Learning what a metallo-endopeptidase wants from a minibinder

The target is an ImmA/IrrE family metallo-endopeptidase from Bacillaceae.

Target sequence: MDIKKKVDQLVRTHNTNNPYVIAEAMGIVVRHVPLGNILGFHTRQCRVSLIHVNESLSTEQQIFTCSHEMGHAILHPEVSTPFLKSSTYFSNEKIEKEANEFAIELLLSKEVVNPITVQDAIESYRIPKQLLYKKIYP

Starting binder sequence: NMYAENAIKKIERFIKAVAESGIDEETKESLLKRARELVKLLKENDYTDEQIDNLMFMLPSMQEGFAEAMAQ

In silico complex, binder last:
């Protein structure tokens, strides 16, 4: 599966890398709700994908979390796994790695006019360098 | 917390139903892992009733996956 190609097509189709705009266009419901220590998760019920994002996160972390769960909604629609801070960065599960890759490709997409930099991802979005490896060392 | 205990009981009934089912082992193990993780989260954290309600959205999604596996 070529996740970058999938993401690039989505950004071109919707003329944005904003996951909230893409979710609305695709009929994916996004909720910002209290989730305690859980960053977010994806559920699918009656063929409708729901993304649940912890309302207490910073705006940047909510965007990354939404992008990660959109990866599940698009790539693994039957998966419902809580997105914990510890599992974001160091999961060995293929589906979590793919969701992280999806989010990173979306956030850093060069298909938009003013893409964010790797430095923005580290400093503003608090994404660990380990997840950004391919973007740092292409 | 009685609200958390009632939520856990619902998930544990689902866990029992999955464990006793004849669905394929890969799907069974996946559903059990996810349901047990949710139980662990609820037991180890002091969530509010509202937070529990939100986390419980995971259960109907797992129940749908179980029903689909049973139909195979």
């Amino acid at each position: 599966m070529d996740i970058k190609k999938k993401v690039d097509q989505l950004v071109r189709t919707h003329n944005t890398n904003n996951p909230y705009v893409i979710a609305e266009a695709m009929g994916i419901v996004v909720r910002h709700v209290p989730l305690g220590n859980i960053l977010g998760f994806h559920t699918r019920q009656c063929r409708v994908s729901l993304i649940h994002v912890n309302e207490s996160l910073s705006t940047e972390q909510q965007i990354f979390t939404c992008s990660h769960e959109m990866g599940h909604a698009i790539l693994h629609p039957e998966v419902s796994t809580p997105f914990l801070k510890s599992s974001t960065y160091f999961s060995n599960e293929k589906i979590e790695k793919e969701a992280n890759e999806f989010a990173i490709e979306l956030l850093l997409s060069k298909e938009v006019v003013n893409p964010i930099t790797v430095q923005d991802a580290i400093e503003s979005y608090r994404i660990p360098k380990q997840l950004l490896y391919k973007k740092i060392y292409p | 917390n009685m609200y958390a205990e009632n939520a856990i009981k619902k998930i544990e009934r689902f866990i029992k139903a999955v464990a006793e089912s004849g669905i394929d082992e890969e799907t069974k193990e996946s559903l059990l892992k996810r349901a047990r993780e949710l139980v662990k989260l609820l037991k180890e954290n002091d969530y509010t009733d509202e937070q529990i309600d939100n986390l419980m959205f995971m259960l109907p999604s797992m129940q749908e996956g179980f029903a689909e596996a049973m139909a195979q």

Every structure and every verdict on binding below comes from computation, not from laboratory measurement.

1. Trial 1 makes two replacements in the binder, Phe14→Leu in helix 1 + Pro60→Ala in helix 3. What do they do together? Result: predicted affinity is higher, and both replacements enter the parent sequence. The contacts explain little. Residue 14 has no steady contact with the target before or after, and residue 60 only grazes target Gln45 in both versions. One possible reason is internal: proline fits poorly inside a helix, and alanine fits well. The two effects cannot be separated.

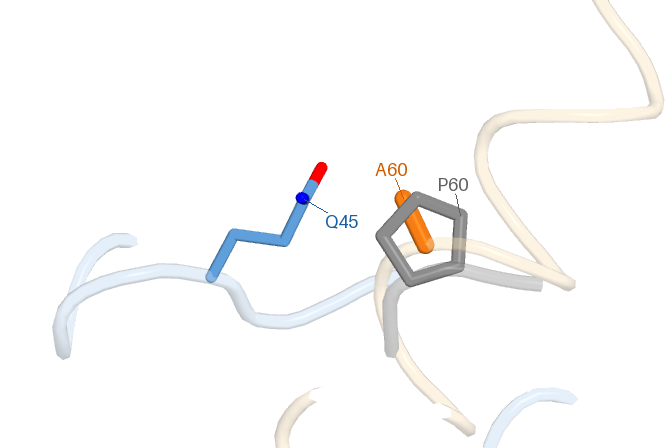
Close-up of Pro60→Ala, with the old side chain gray, the new one orange and target Gln45 blue. Here and below, any dashes link polar atoms that lie close in one sampled model; the description keeps to bonds found in a majority of the models.

2. Phe57 sits in helix 3. What if its ring gives way to a short acid, Phe57→Asp? Result: predicted affinity is lower, so the parent sequence stands. Phe57 packs on target Arg31, Phe41, Leu50 and His52. Asp57 gains a salt bridge with Arg31 and a hydrogen bond to His52, but keeps packing only on His52. The likely reason is that a small, charged side chain cannot replace the ring's contact with nonpolar Phe41 and Leu50.

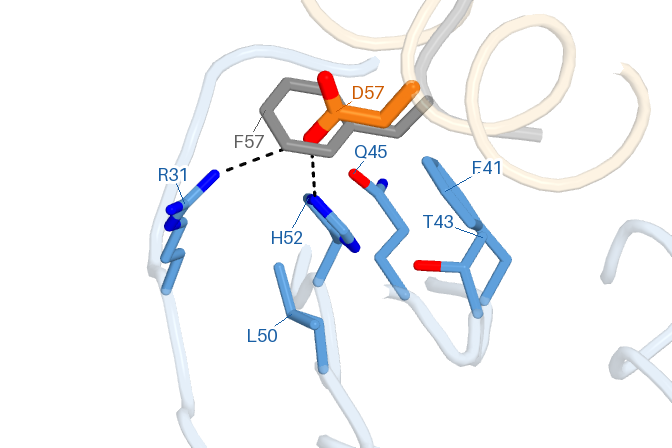
Close-up of Phe57→Asp, with target Arg31, Phe41, Leu50 and His52 among the residues drawn.

3. Would a small polar residue do at the same place, with a neighbor one helix turn on changed too: Phe57→Thr + Ser61→Asn? Result: predicted affinity is much lower, and the parent sequence is kept. Thr57 loses all the ring's packing, leaving only the binder's backbone hydrogen bond to target Gln45. Asn61 still packs on Thr43 and bonds to the backbone of Arg44. Binder Asn54 also loses its hydrogen bond to Arg31. The missing ring is the probable main cause, though the pair was not split.

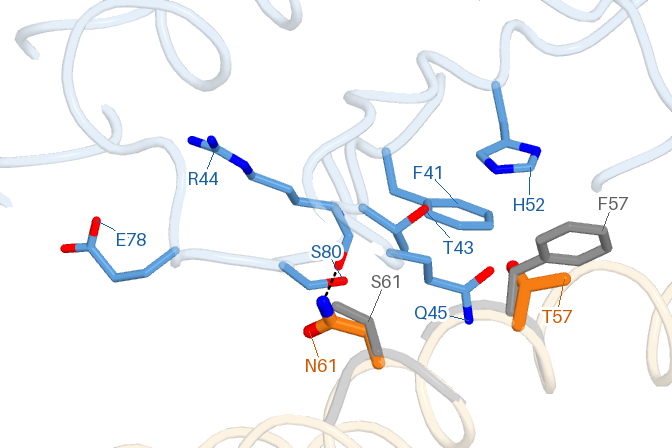
Close-up of Phe57→Thr + Ser61→Asn, with target Phe41, Thr43, Arg44 and His52 among the residues drawn.

4. Now three replacements at once: Asn45→Gln in the loop before helix 3, and Gln51→Glu + Asn54→Ile within that helix. Is more nonpolar surface worth fewer polar groups? Result: predicted affinity is much lower, and none is adopted. Ile54 packs on target Val33, Pro34, Leu35 and Phe41, but Asn54's hydrogen bonds to Arg31 and to the backbone of Pro34 disappear. Gln45 touches Asn37 without the hydrogen bond Asn45 makes. Glu51 keeps its packing and gains a bond to the backbone of Gly36. Lost polar pairing may outweigh the added packing, but no single replacement can be blamed.

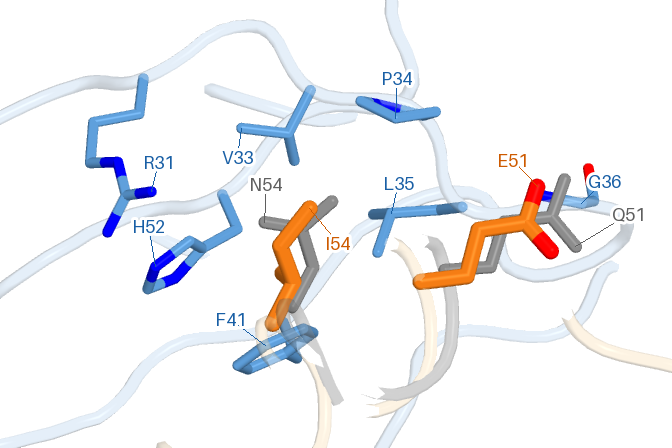
Close-up of Asn54→Ile + Gln51→Glu, with target Arg31, Val33, Pro34, Leu35 and Gly36 among the residues drawn.

5. Can a larger ring serve in helix 3 while the loop gives one up, as in Tyr47→Met + Phe57→Trp? Result: predicted affinity is lower, and the parent sequence remains. Trp57 still packs on target Phe41, Leu50 and His52 but leaves Arg31. Met47 makes only slight contact with Leu35 and Ile38, whereas Tyr47 packs on Asn37 and hydrogen-bonds to it. Asn45 and Asn54 also lose their hydrogen bonds to Asn37 and Arg31. Some new packing appears nearby. Methionine's lack of a hydroxyl may matter, but the pair leaves tryptophan's own effect open.

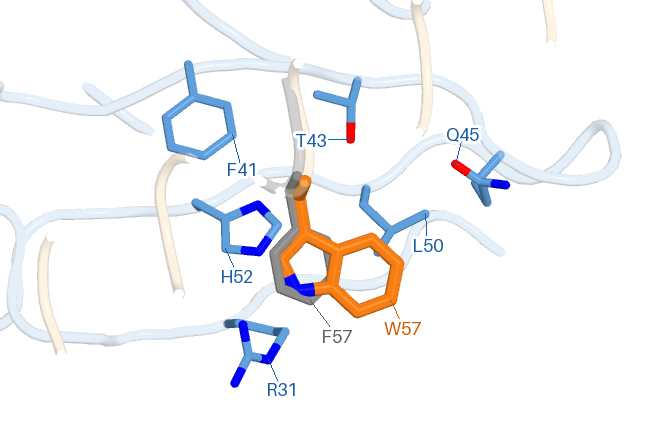
Close-up of Phe57→Trp, with target Arg31, Phe41, Leu50 and His52 among the residues drawn.

6. What follows from altering three helix 3 positions together, Gln51→Ser + Leu55→Glu + Glu64→Asp? Result: predicted affinity is much lower, and the parent sequence is unchanged. In the parent, Gln51 packs on target Pro34 and Leu35, Leu55 on Ile38, and Glu64 on Gln45 while bonding to the backbone of Cys46. The model finds no dependable placement for the variant, so its contacts cannot be read. Putting a charge where leucine meets nonpolar Ile38 is a plausible problem, not an isolated one.

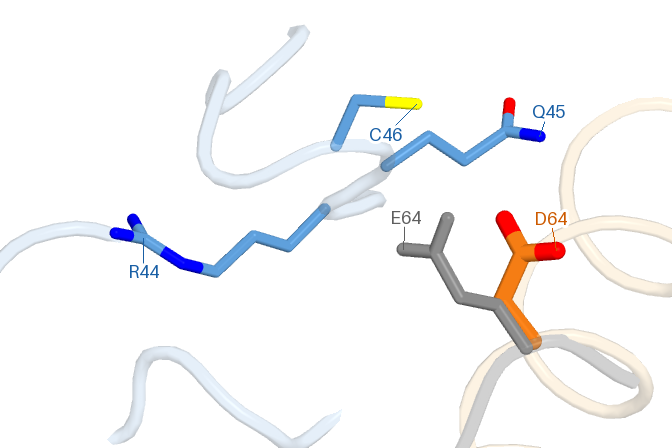
Close-up of Glu64→Asp, the variant laid onto the earlier design's pose, with target Arg44, Gln45 and Cys46.

7. Gly65, near the end of helix 3, has no side chain to offer. What does Gly65→His change? Result: predicted affinity is higher, and His65 joins the parent sequence. Glycine makes no steady contact here, while His65 packs on target Glu78. Elsewhere, binder Leu41 now reaches Ile38 and Leu55 reaches Phe41. The probable reason is simple: a sizeable polar side chain now fills a place that had none.

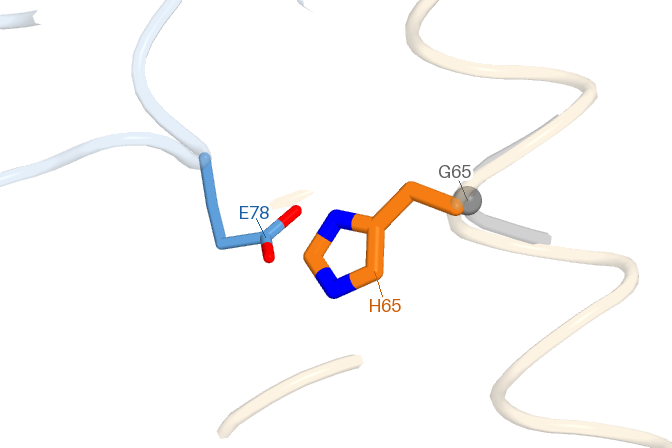
Close-up of Gly65→His beside target Glu78.

8. Suppose position 65 becomes smaller, with two acid-related changes alongside: Glu25→Asp in helix 2 + Gln51→Glu + His65→Thr. Does the balance shift? Result: predicted affinity is about the same, and the parent sequence is retained. Thr65 hardly meets target Glu78, and binder Arg34 loses its hydrogen bond to that residue's backbone. Against this, Glu51 adds a bond to the backbone of Gly36, and Tyr47 packs on Gly36. Residue 25 touches nothing steadily. Gains and losses may cancel, but the trio hides each share.

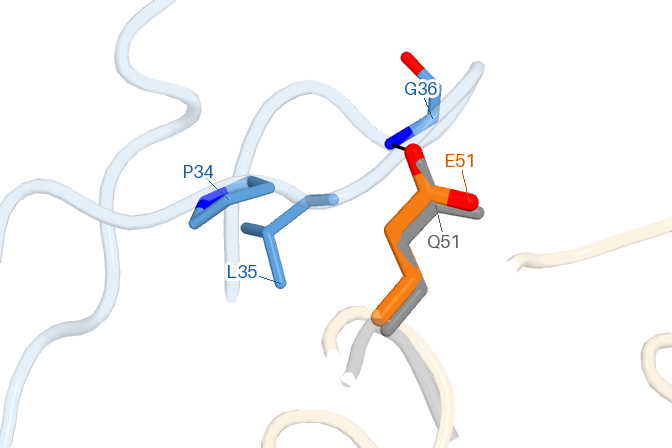
Close-up of Gln51→Glu, with target Pro34, Leu35 and Gly36.

9. Here the ring at 57 gains a hydroxyl while two other helices change: Ile11→Val + Arg34→Gln + Phe57→Tyr. What is the net effect? Result: predicted affinity is higher, and all three replacements are carried forward in the parent sequence. Tyr57 packs on target Arg31, Leu50 and His52, just as Phe57 does. Gln34 bonds to the backbone of Ser80, where Arg34 bonds to that of Glu78. Val11, like Ile11, has no steady contact. Ser61 also gains a hydrogen bond to Ser80. Keeping an aromatic ring at 57 probably preserves the packing, but the source of the gain is not isolated.

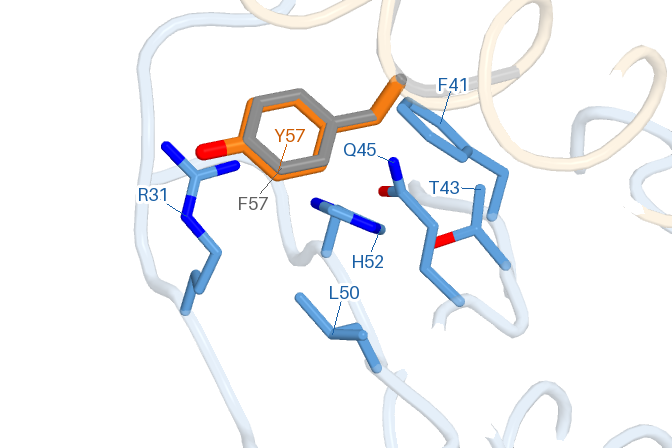
Close-up of Phe57→Tyr, with target Arg31, Phe41, Leu50 and His52 among the residues drawn.

10. At the start of helix 3, what if an acid becomes a base and its neighbor is shortened, Glu50→Lys + Gln51→Asn? Result: predicted affinity is much lower, and the parent sequence stays. Glu50 packs on target Pro34, and Gln51 on Pro34 and Leu35. The variant has no trustworthy modelled pose, so its new contacts are unknown. The reversed charge at 50 and the shorter side chain at 51 are both possible causes.

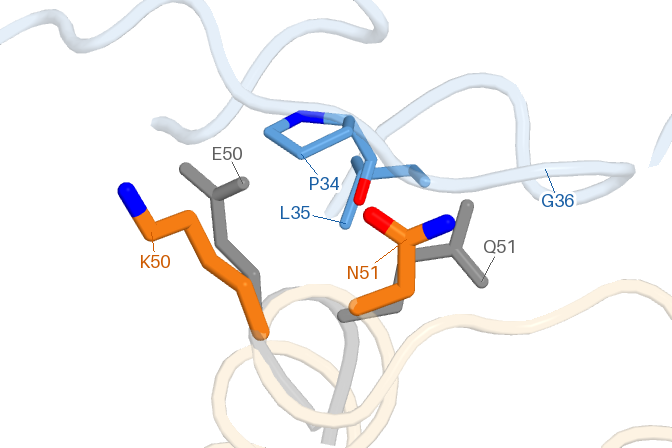
Close-up of Gln51→Asn + Glu50→Lys, with target Pro34, Leu35 and Gly36.

11. Is there room for a ring at position 55 in helix 3, through Leu55→Phe? Result: predicted affinity is about the same, so leucine stays in the parent sequence. Leu55 packs on target Ile38 and Phe41. Phe55 keeps both and adds Leu35, while binder Leu41 also touches Ile38. Both side chains are large and nonpolar, which probably explains why either is accepted; the extra contact brings no clear gain.

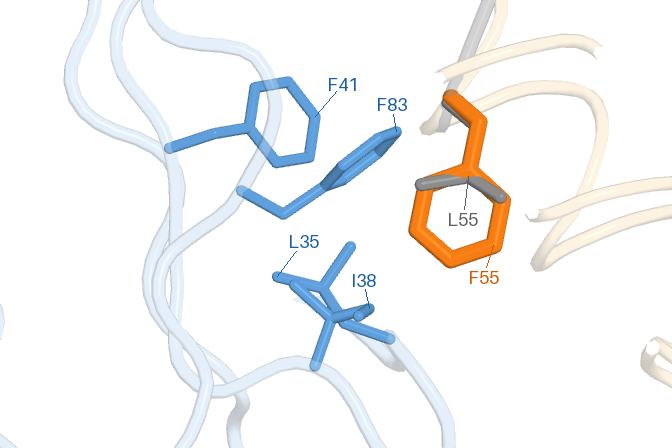
Close-up of Leu55→Phe, with target Leu35, Ile38 and Phe41 among the residues drawn.

12. What does the loop tyrosine contribute by itself? Tyr47→Glu puts the question directly. Result: predicted affinity is lower, and Tyr47 remains in the parent sequence. Tyr47 packs on target Asn37 and hydrogen-bonds to it; Glu47 makes no steady contact. Asn45 loses its bond to Asn37 as well, despite small packing gains by Leu41 and Asn54. The likely reason is that glutamate lacks the aromatic ring that lies against Asn37.

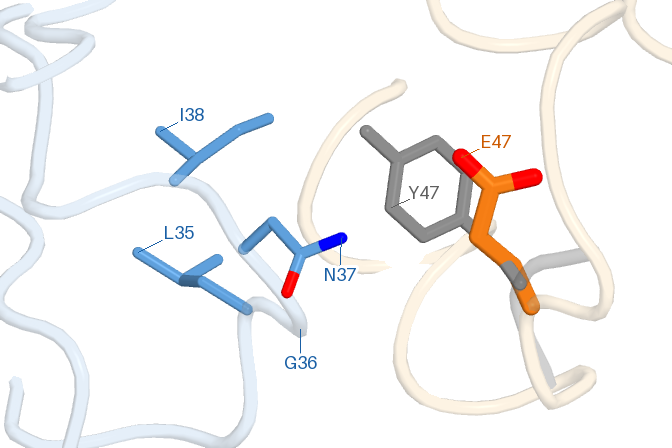
Close-up of Tyr47→Glu, with target Leu35, Gly36, Asn37 and Ile38.

13. Does shortening an acid in helix 2, Glu25→Asp, matter when nothing else changes? Result: predicted affinity is about the same, and the parent sequence is kept. Neither side chain has a steady target contact, and the charge is the same, which fits the flat outcome. Binder Leu41 now packs on target Leu84, without visible benefit.

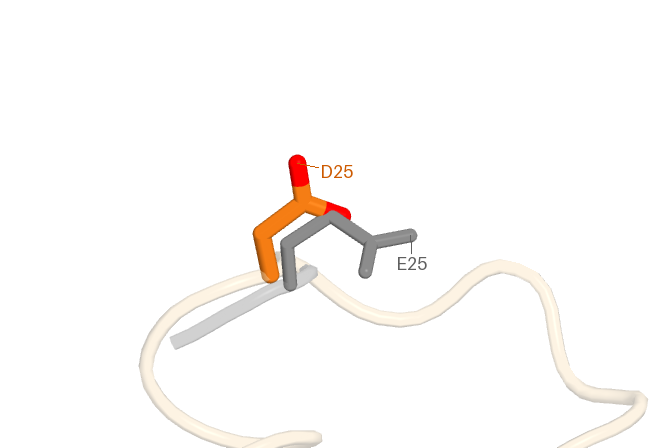
Close-up of Glu25→Asp, where no target residue is close enough to be drawn.

14. Near the end of helix 3, what if an acid becomes a large ring and histidine becomes a full positive charge, Glu64→Trp + His65→Arg? Result: predicted affinity is lower, and neither is adopted. Glu64 packs on target Gln45 and bonds to the backbone of Cys46; Trp64 packs on both residues but has no such bond. Arg65 still packs on Glu78, as His65 does. Met58 loses its packing on Ser80. The lost hydrogen bond at 64 is a reasonable suspect, though the two replacements remain entangled.

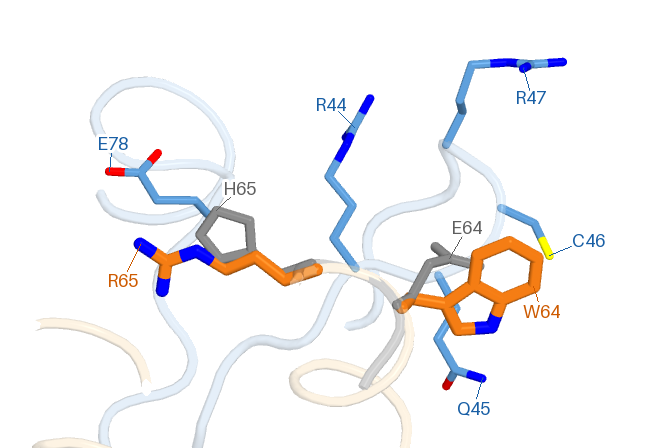
Close-up of Glu64→Trp + His65→Arg, with target Gln45, Cys46 and Glu78 among the residues drawn.

15. Does position 50 need its charge? Glu50→Leu removes it. Result: predicted affinity is about the same, and glutamate stays in the parent sequence. Both side chains pack on target Pro34, and Leu41 also gains contact with Leu84. Packing on proline probably needs no negative charge, which would explain the tolerance.

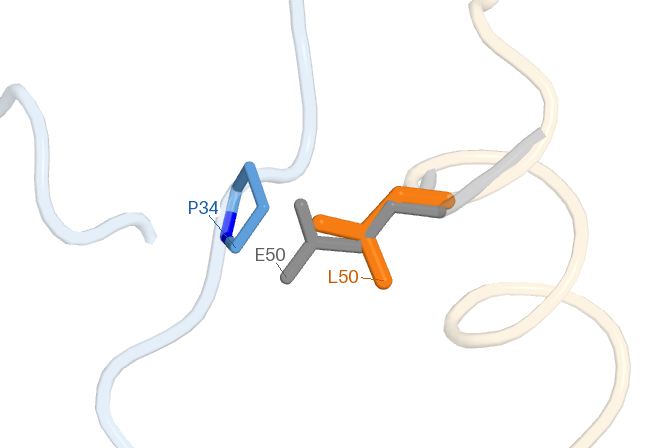
Close-up of Glu50→Leu beside target Pro34.

16. What if three helix 3 positions change together, Gln51→Glu + Glu64→Asp + His65→Phe? Result: predicted affinity is much lower, and the parent sequence holds. The parent's contacts at these places are with target Pro34 and Leu35, with Gln45 and the backbone of Cys46, and with Glu78. No reliable arrangement emerges for the variant, so their fate is unclear. Aspartate's shorter reach at 64 may contribute, but this trio cannot prove it.

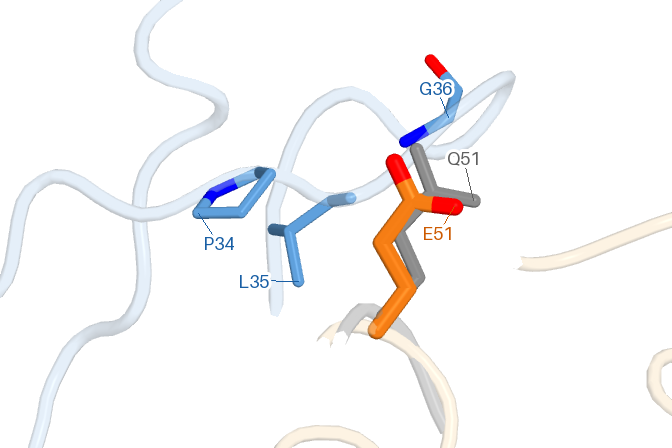
Close-up of Gln51→Glu, the variant laid onto the earlier design's pose, with target Pro34, Leu35 and Gly36.

17. Three more helix 3 positions can be varied as a set: Gln51→Arg + Leu55→Ile + Ser61→His. How does the interface respond? Result: predicted affinity is much lower, and the parent sequence is unaltered. Ser61 packs on target Thr43 and hydrogen-bonds to Ser80 and to the backbone of Arg44. The variant's placement is too uncertain to show what replaces these contacts. Histidine's greater bulk at 61 is one possible difficulty; the other two changes are equally untested alone.

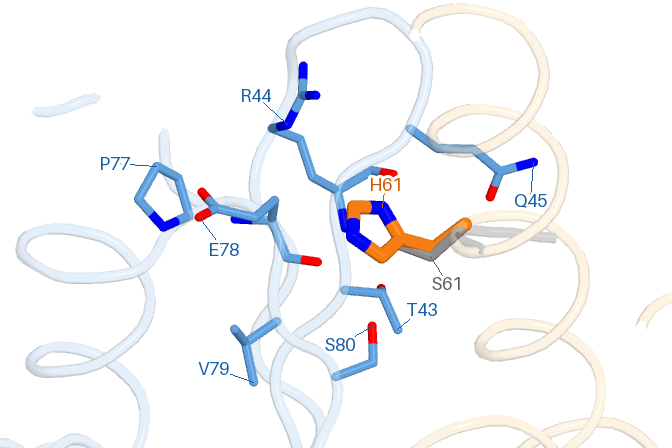
Close-up of Ser61→His, the variant laid onto the earlier design's pose, with target Thr43, Arg44 and Ser80 among the residues drawn.

18. Can a longer side chain at position 60, Ala60→Leu, make use of the nearby surface? Result: predicted affinity is about the same, and alanine stays. Ala60 just brushes target Gln45; Leu60 packs on it, and Leu41 also reaches Leu84. A nonpolar side chain against polar Gln45 probably offers little, so more contact is not automatically better.

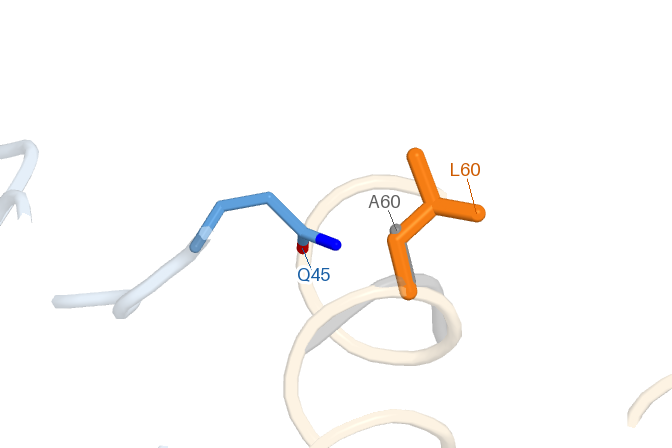
Close-up of Ala60→Leu beside target Gln45.

The overall best design is therefore the parent sequence set in trial 9. It carries Ile11→Val, Phe14→Leu, Arg34→Gln, Phe57→Tyr, Pro60→Ala and Gly65→His, and its predicted affinity is much higher than the starting design's.

Final binder sequence: NMYAENAIKKVERLIKAVAESGIDEETKESLLKQARELVKLLKENDYTDEQIDNLMYMLASMQEHFAEAMAQ

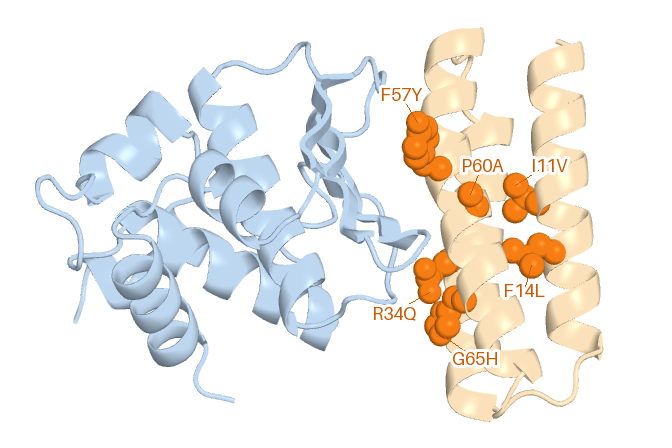
The whole final complex, target pale blue and binder pale orange, with the side chains that differ from the start as orange spheres.

What does this target want from a binder? The predictions favor an aromatic residue at 57, against target Arg31, Leu50 and His52: phenylalanine and tyrosine both serve, aspartate alone does worse, and tryptophan is unresolved. They favor tyrosine at loop position 47, facing Asn37. Position 55 suits a large nonpolar side chain, leucine or phenylalanine, near Ile38 and Phe41. Histidine at 65 is favored over glycine beside Glu78.

Other advice is more tentative. Asn45, Asn54, Ser61 and Glu64 make polar contacts worth keeping, but their replacements were tried only in combinations. Gln51 packs on Pro34 and Leu35; glutamate there appears in one neutral trio and two much poorer ones, so its own effect is unknown. Lys33 forms a salt bridge with Glu93 and was never varied. Positions 25, 50 and 60 tolerate the single replacements tried, so they offer freedom rather than clear gains.

The predictions advise against giving up the ring at 57 or the tyrosine at 47, and suggest caution about changing several helix 3 contacts at once. Added packing alone is a poor guide: what matters is whether it suits the target residue and what is lost to obtain it.